A nanobody against a 2Fe-2S ferredoxin-type protein

The surface covered by our nanobody was a helix and neighbouring loops, where small hydrophobic side chains lay among acidic ones. It belonged to a 2Fe-2S ferredoxin-type domain-containing protein from Azospirillaceae. Every structure and outcome here was predicted by computer, and none was tested experimentally.

Target sequence: MPPILAKDRDGTAHTLAAADGDSLMVALRNAGLSVEGTCGGNMSCGTCHIYVQNAAPGQLPPVSADEAALLADLPDVTADSRLSCQIPVTPTLAGLSIVVAPD

Starting nanobody: QVQLQESGGGLVQAGGSLRLSCAASGRTIIDFNMGWFRQAPGTEREFVAAIIPSIDLTYYADSVKGRFTISIDKAKNTVYLQMNSLKPEDTAVYYCAATFHDGRRTKSKYWGQGTQVTVSS

Numbering ran sequentially along each chain, without an antibody numbering scheme. At the start, the nanobody's framework and CDR2 lay against the target's Ala68, Ala69, Leu71, Ala72 and the loop from Val77 to Ala79. CDR1 touched the backbone at the helix end, while CDR3 covered Asp73 to Asp76 and reached Pro102 and Asp103. Each candidate carried mutations in the nanobody and was compared with the working design, the best one up to that point.

1. As far as binding the target went, His101Phe in CDR3 was predicted to be beneficial. The histidine had rested on the target's Leu74 and Pro75 and hydrogen-bonded to the Asp73 backbone. Phenylalanine gave up that bond but packed against all three, suggesting that a nonpolar ring suited this spot. Meanwhile, the binder's Arg105 took over the salt bridge to the target's Asp76 from Arg104, and also met Pro75 and the Asp103 backbone. Arg104 no longer packed against Pro102 and Asp103. This candidate became the working design.

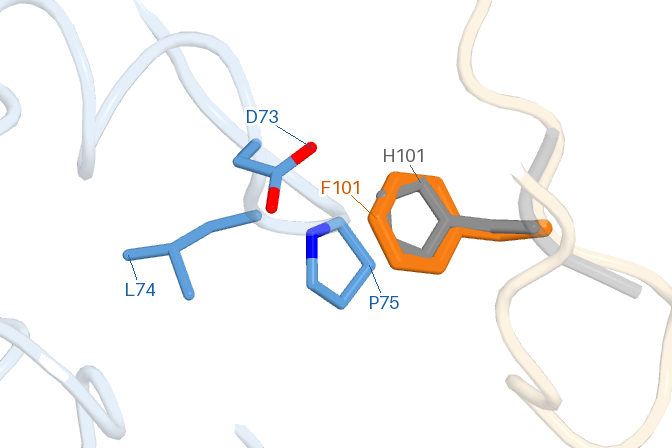
His101Phe is shown beside the target's Asp73, Leu74 and Pro75, with the old side chain gray, the new one orange and target residues blue. Each close-up shows one of several predicted models, with close polar atoms joined by dashes; the text follows the consensus of the predictions, so the two can differ.

2. Under Asn33Ile, Ile55Gly and Tyr59Met, predicted affinity fell sharply, and no reliable binding orientation emerged. In CDR1, Asn33 had hydrogen-bonded to the backbone of the target's Ala72 and Leu74, which an isoleucine side chain cannot do. In CDR2, Ile55 had touched the target's Thr78, and Tyr59 had covered Ala68, Leu71, Ala72 and Val77. Any of these changes could have been responsible.

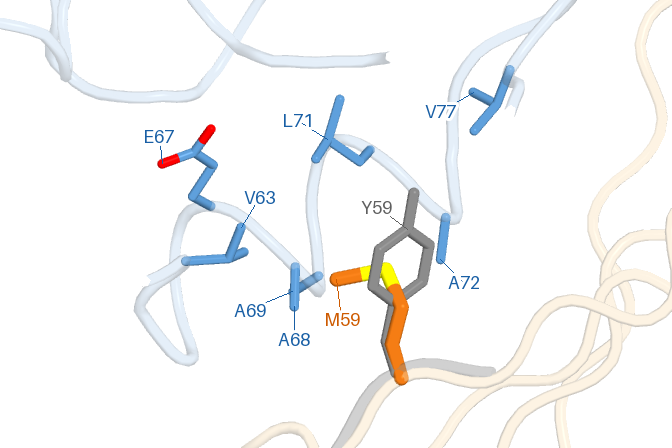
Tyr59Met is laid onto the earlier design's pose, near the target's Ala68, Leu71, Ala72 and Val77.

3. Pro53Ala in CDR2 came out as a predicted affinity gain and was carried forward. Neither residue made lasting contact with the target, so the contacts offered no explanation. Removing proline's backbone constraint may have helped the loop settle.

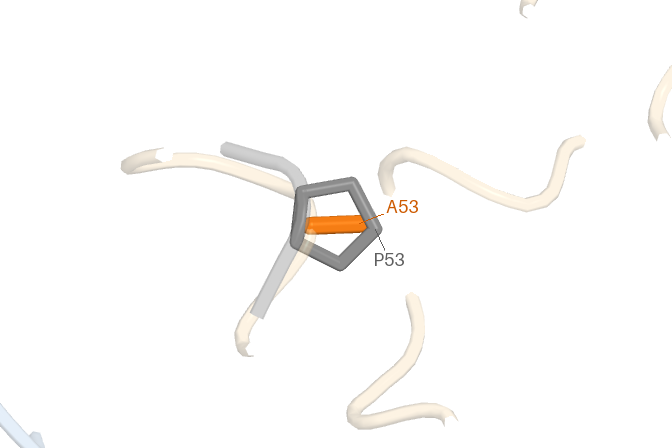
Pro53Ala is shown with no target residue close enough to be drawn.

4. When Asp31Asn, Thr99Val and Ser108His were made together, modelled binding went up, and all three joined the working design. Thr99 in CDR3 had hydrogen-bonded to the target's Asp73, whereas the similarly shaped but nonpolar valine only grazed Ala72 and Asp73. Positions 31 in CDR1 and 108 in CDR3 had no persistent target contact before or after. Shedding a negative charge might have helped against an acidic surface, but no single mutation could take the credit.

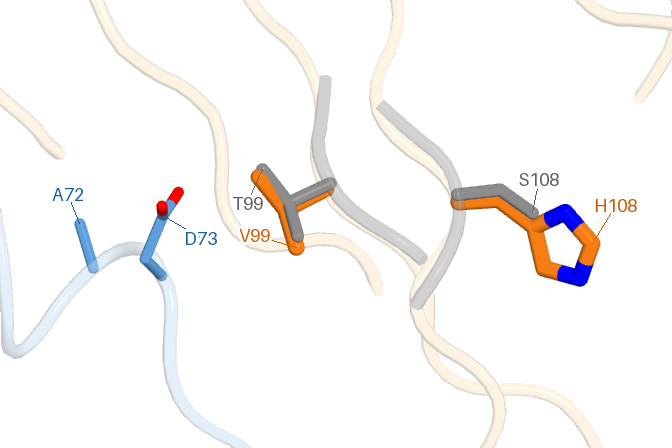
Thr99Val and Ser108His are shown with the target's Ala72 and Asp73.

5. For binding, Ile55Thr, Leu57Thr and Tyr59Gln were predicted to be severely detrimental, leaving the nanobody without a trustworthy placement. The original CDR2 side chains had packed against the target's Thr78, its Ala79, and a patch formed by Val63, Ala68 and Leu71, respectively. Smaller, polar replacements probably covered this largely nonpolar surface poorly, though their separate effects were unknown.

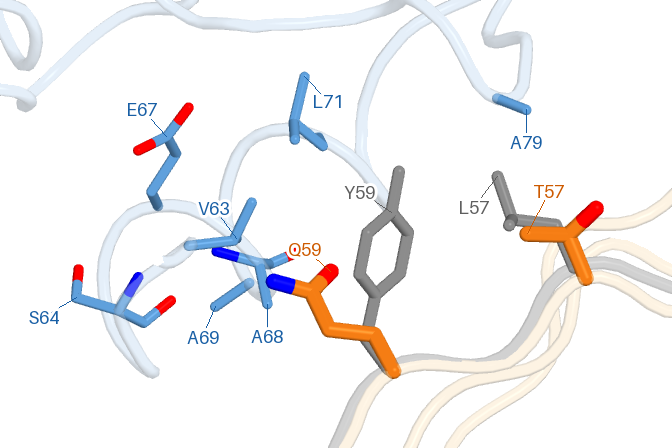
Tyr59Gln and Leu57Thr are laid onto the earlier design's pose, near the target's Val63, Ala68, Leu71 and Ala79.

6. With Tyr59Phe, Val99Gly and Phe101Asn, expected affinity dropped steeply, and the complex could not be modelled with confidence. Position 59 kept its ring but lost its hydroxyl, glycine probably loosened CDR3, and asparagine removed the ring that had covered the target's Asp73 to Pro75. This combination could not tell us whether Tyr59Phe alone would be tolerated.

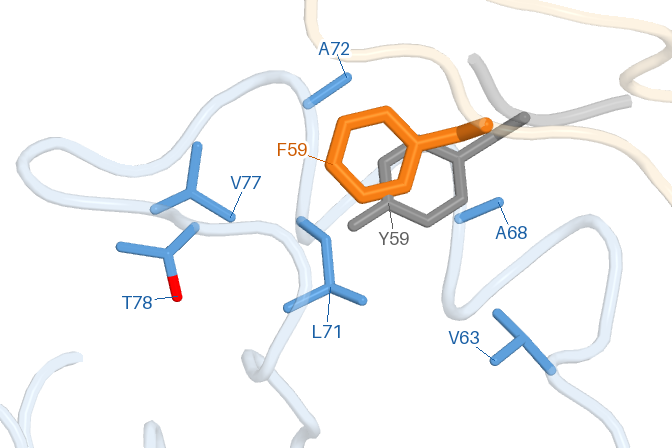
Tyr59Phe is shown with target residues including Val63, Ala68 and Leu71.

7. Phe101Tyr registered as making little difference to predicted affinity. Tyrosine still lay on the target's Leu74 and Pro75, and it traded packing against Asp73 for a hydrogen bond to that residue's backbone. Either ring seemed to serve, and the working design kept phenylalanine.

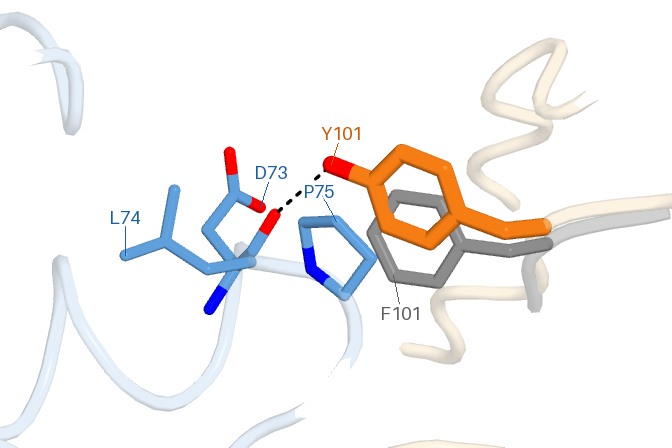
Phe101Tyr is shown beside the target's Asp73, Leu74 and Pro75.

8. When Asn33Arg was made, computed binding went down a long way. Arginine kept a hydrogen bond to the target's Leu74 backbone but lost both the bond and the packing at Ala72, which the binder's Tyr59 now touched. A positive charge might look attractive near so many aspartates, but the long side chain apparently could not reproduce the close fit of asparagine's amide.

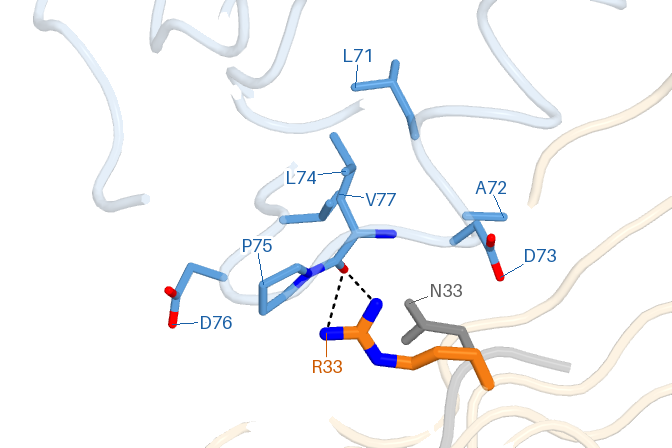
Asn33Arg is shown beside the target's Leu71 through Val77.

9. In terms of binding, Ile30Ser, Ala53Pro and Lys107Phe were predicted to be highly damaging, and no dependable arrangement of the complex appeared. Lys107 in CDR3 had formed a salt bridge with the target's Asp73, which phenylalanine cannot make. Positions 30 and 53 had made no sustained target contact, although restoring proline undid an earlier gain. The lost charge pair was a plausible cause, but it was not tested alone.

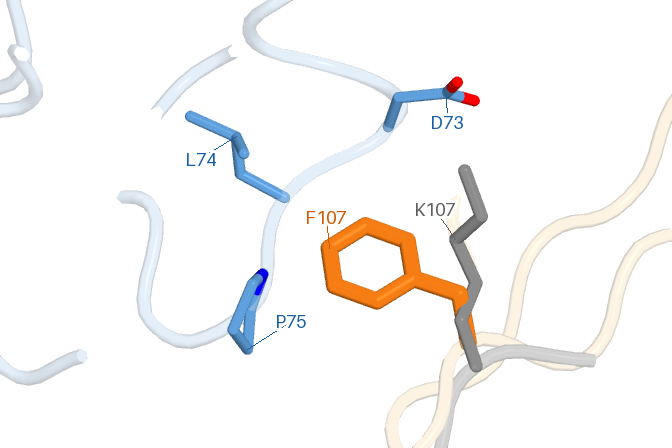
Lys107Phe is laid onto the earlier design's pose, near the target's Asp73, Leu74 and Pro75.

10. Under Tyr59Lys, modelled affinity declined greatly. Lysine still touched the target's Ala68 and Leu71 but no longer reached Val63. A thin, flexible chain with a charged tip was probably a poor substitute for a broad ring on this hydrophobic patch.

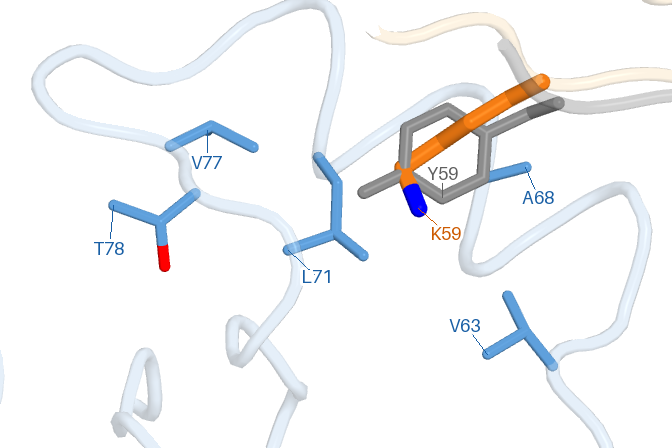
Tyr59Lys is shown with target residues including Val63, Ala68 and Leu71.

11. Phe101Leu was flagged as a large predicted affinity loss. Leucine held on to the target's Pro75 but lost Asp73 and Leu74, and a new hydrogen bond from the binder's Lys107 to the Asp73 backbone did not make up for it. Hydrophobicity alone seemed insufficient at this position.

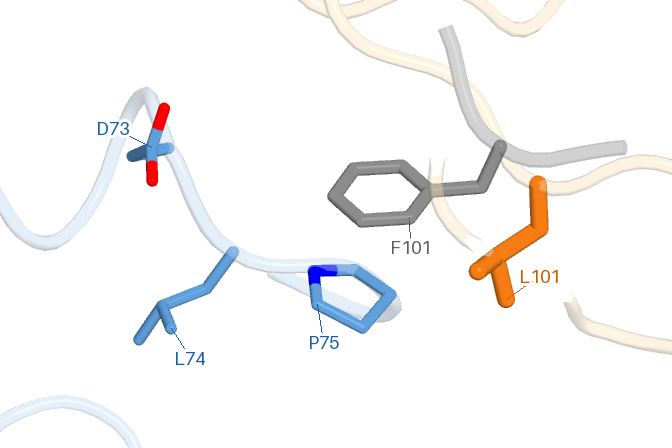
Phe101Leu is shown beside the target's Asp73, Leu74 and Pro75.

12. Once Tyr59Leu, Val99Ile and Arg105Ala were introduced, expected binding became far weaker. Leu59 touched the target's Ala72 instead of Val63, Ala68 and Leu71. Ile99 packed against Asp73, while Ala105 lost arginine's salt bridge to Asp76 and hydrogen bond to the Asp103 backbone. The binder's Asn33, Phe47 and Ile52 also lost packing against the target's Ala72, Ala65 and Val77, respectively. The disruption was widespread and could not be pinned on one mutation.

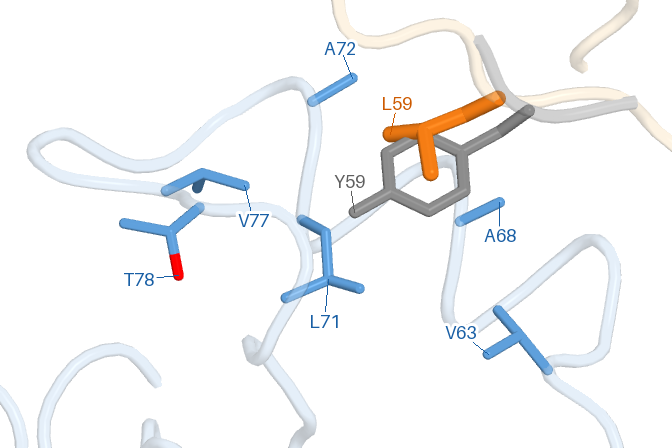
Tyr59Leu is shown with target residues including Val63, Ala68, Leu71 and Ala72.

13. As for binding, Asn33Trp, Ile55Leu and Phe101Ile were predicted to be very harmful, with no credible docked structure. Tryptophan put a bulky ring where a small amide had met the target's backbone. Leucine reshaped the side chain that had touched the target's Thr78, and isoleucine removed the ring over Asp73 to Pro75. The earlier single mutations made positions 33 and 101 the likelier suspects.

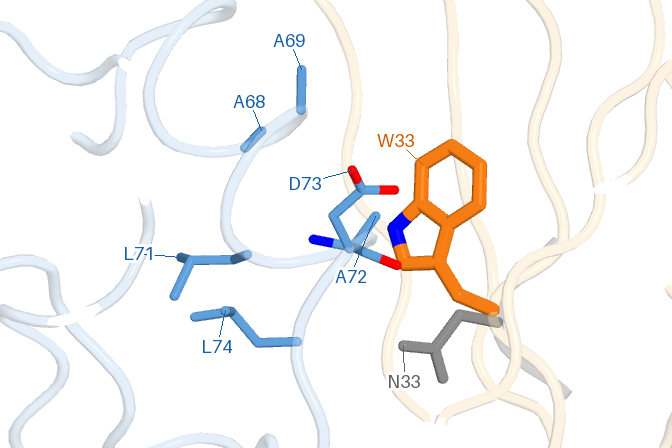
Asn33Trp is laid onto the earlier design's pose, near the target's Leu71, Ala72, Asp73 and Leu74.

14. With Asn33Ser, computed affinity plunged, and the nanobody's position became uncertain. Serine is polar too, but it was probably too short, and lacked the amide, to bridge the backbone of the target's Ala72 and Leu74. Together with the arginine result, this pointed to a need for precise length and hydrogen-bonding geometry.

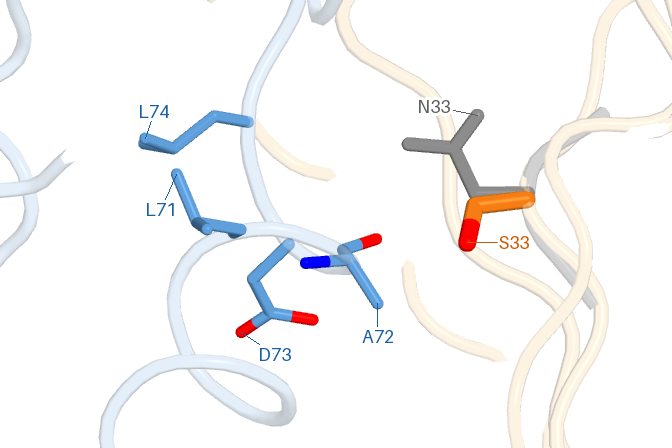
Asn33Ser is laid onto the earlier design's pose, near the target's Leu71 through Leu74.

15. Phe101Val signalled a major loss of predicted affinity. Like leucine, valine touched only the target's Pro75, leaving Asp73 and Leu74 uncovered. Histidine, phenylalanine and tyrosine had each engaged that whole stretch, which suggested that the reach of a flat ring mattered.

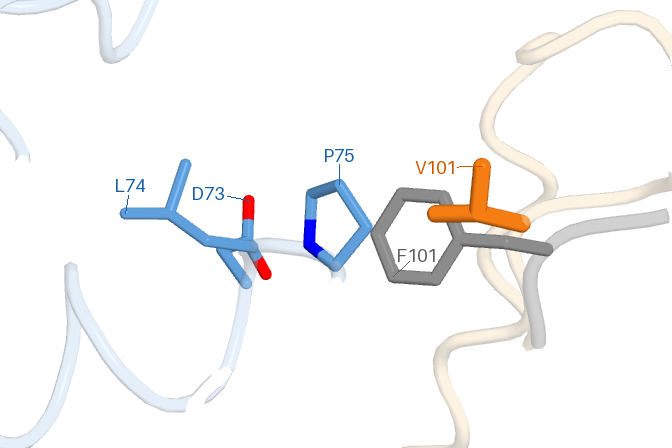
Phe101Val is shown beside the target's Asp73, Leu74 and Pro75.

16. When Asn33Val, Phe101Lys and Lys109Tyr were combined, modelled binding fell drastically, and no convincing complex formed. Valine could not supply asparagine's hydrogen bonds, lysine lacked the ring that had covered the target's Pro75 and its neighbours, and tyrosine removed the charge through which Lys109 in CDR3 had paired with the target's Asp73. Their individual costs could not be separated.

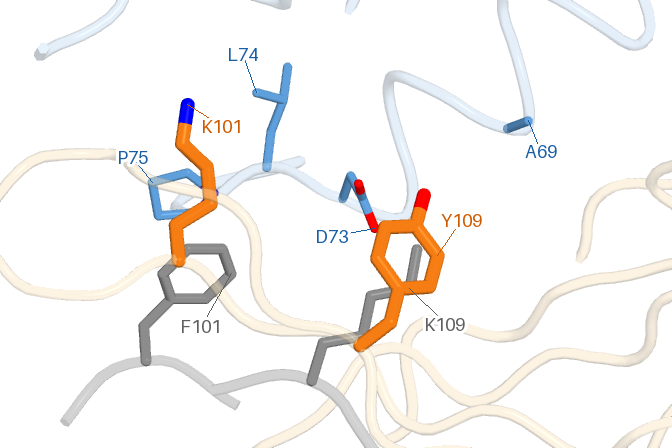
Phe101Lys and Lys109Tyr are laid onto the earlier design's pose, near the target's Ala69, Asp73, Leu74 and Pro75.

The best design overall was candidate 4, carrying Asp31Asn, Pro53Ala, Thr99Val, His101Phe and Ser108His. It was predicted to bind far better than the starting nanobody, with a confidently modelled interface.

Final nanobody: QVQLQESGGGLVQAGGSLRLSCAASGRTIINFNMGWFRQAPGTEREFVAAIIASIDLTYYADSVKGRFTISIDKAKNTVYLQMNSLKPEDTAVYYCAAVFFDGRRTKHKYWGQGTQVTVSS

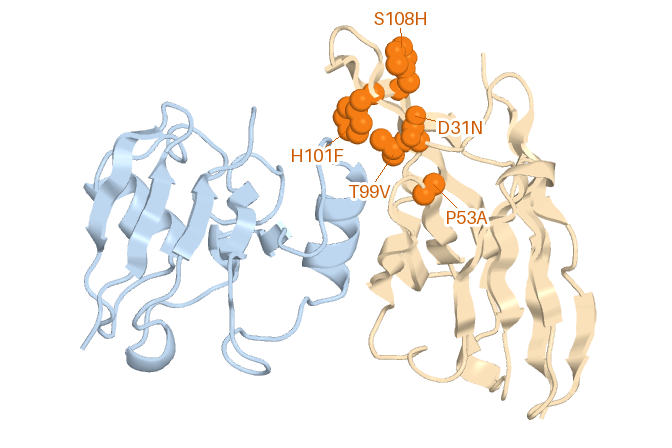
The whole final complex is shown with the target pale blue, the binder pale orange and the side chains that differ from the start as orange spheres.

So what did this target want from a binder? The predictions favored asparagine at position 33, bonding to the target's Ala72 and Leu74 backbone, tyrosine at 59, covering Val63, Ala68 and Leu71, and phenylalanine or tyrosine at 101, lying over Asp73 to Pro75. Just away from the contact surface, they preferred alanine to proline at 53.

Around that core, the binder's hydrophobic Phe47 met the target's helical alanines, and Ile52, Ile55 and Leu57 followed the target's loop from Val77 to Ala79. Positive side chains answered the target's acids, with Lys107 and Lys109 at Asp73 and Arg105 at Asp76. None of these supporting positions was mutated alone, so their individual importance was less certain.

The predictions argued against arginine or serine at 33, lysine at 59 and branched aliphatic side chains at 101, and more tentatively against making the CDR2 contacts polar or stripping positive charge from CDR3.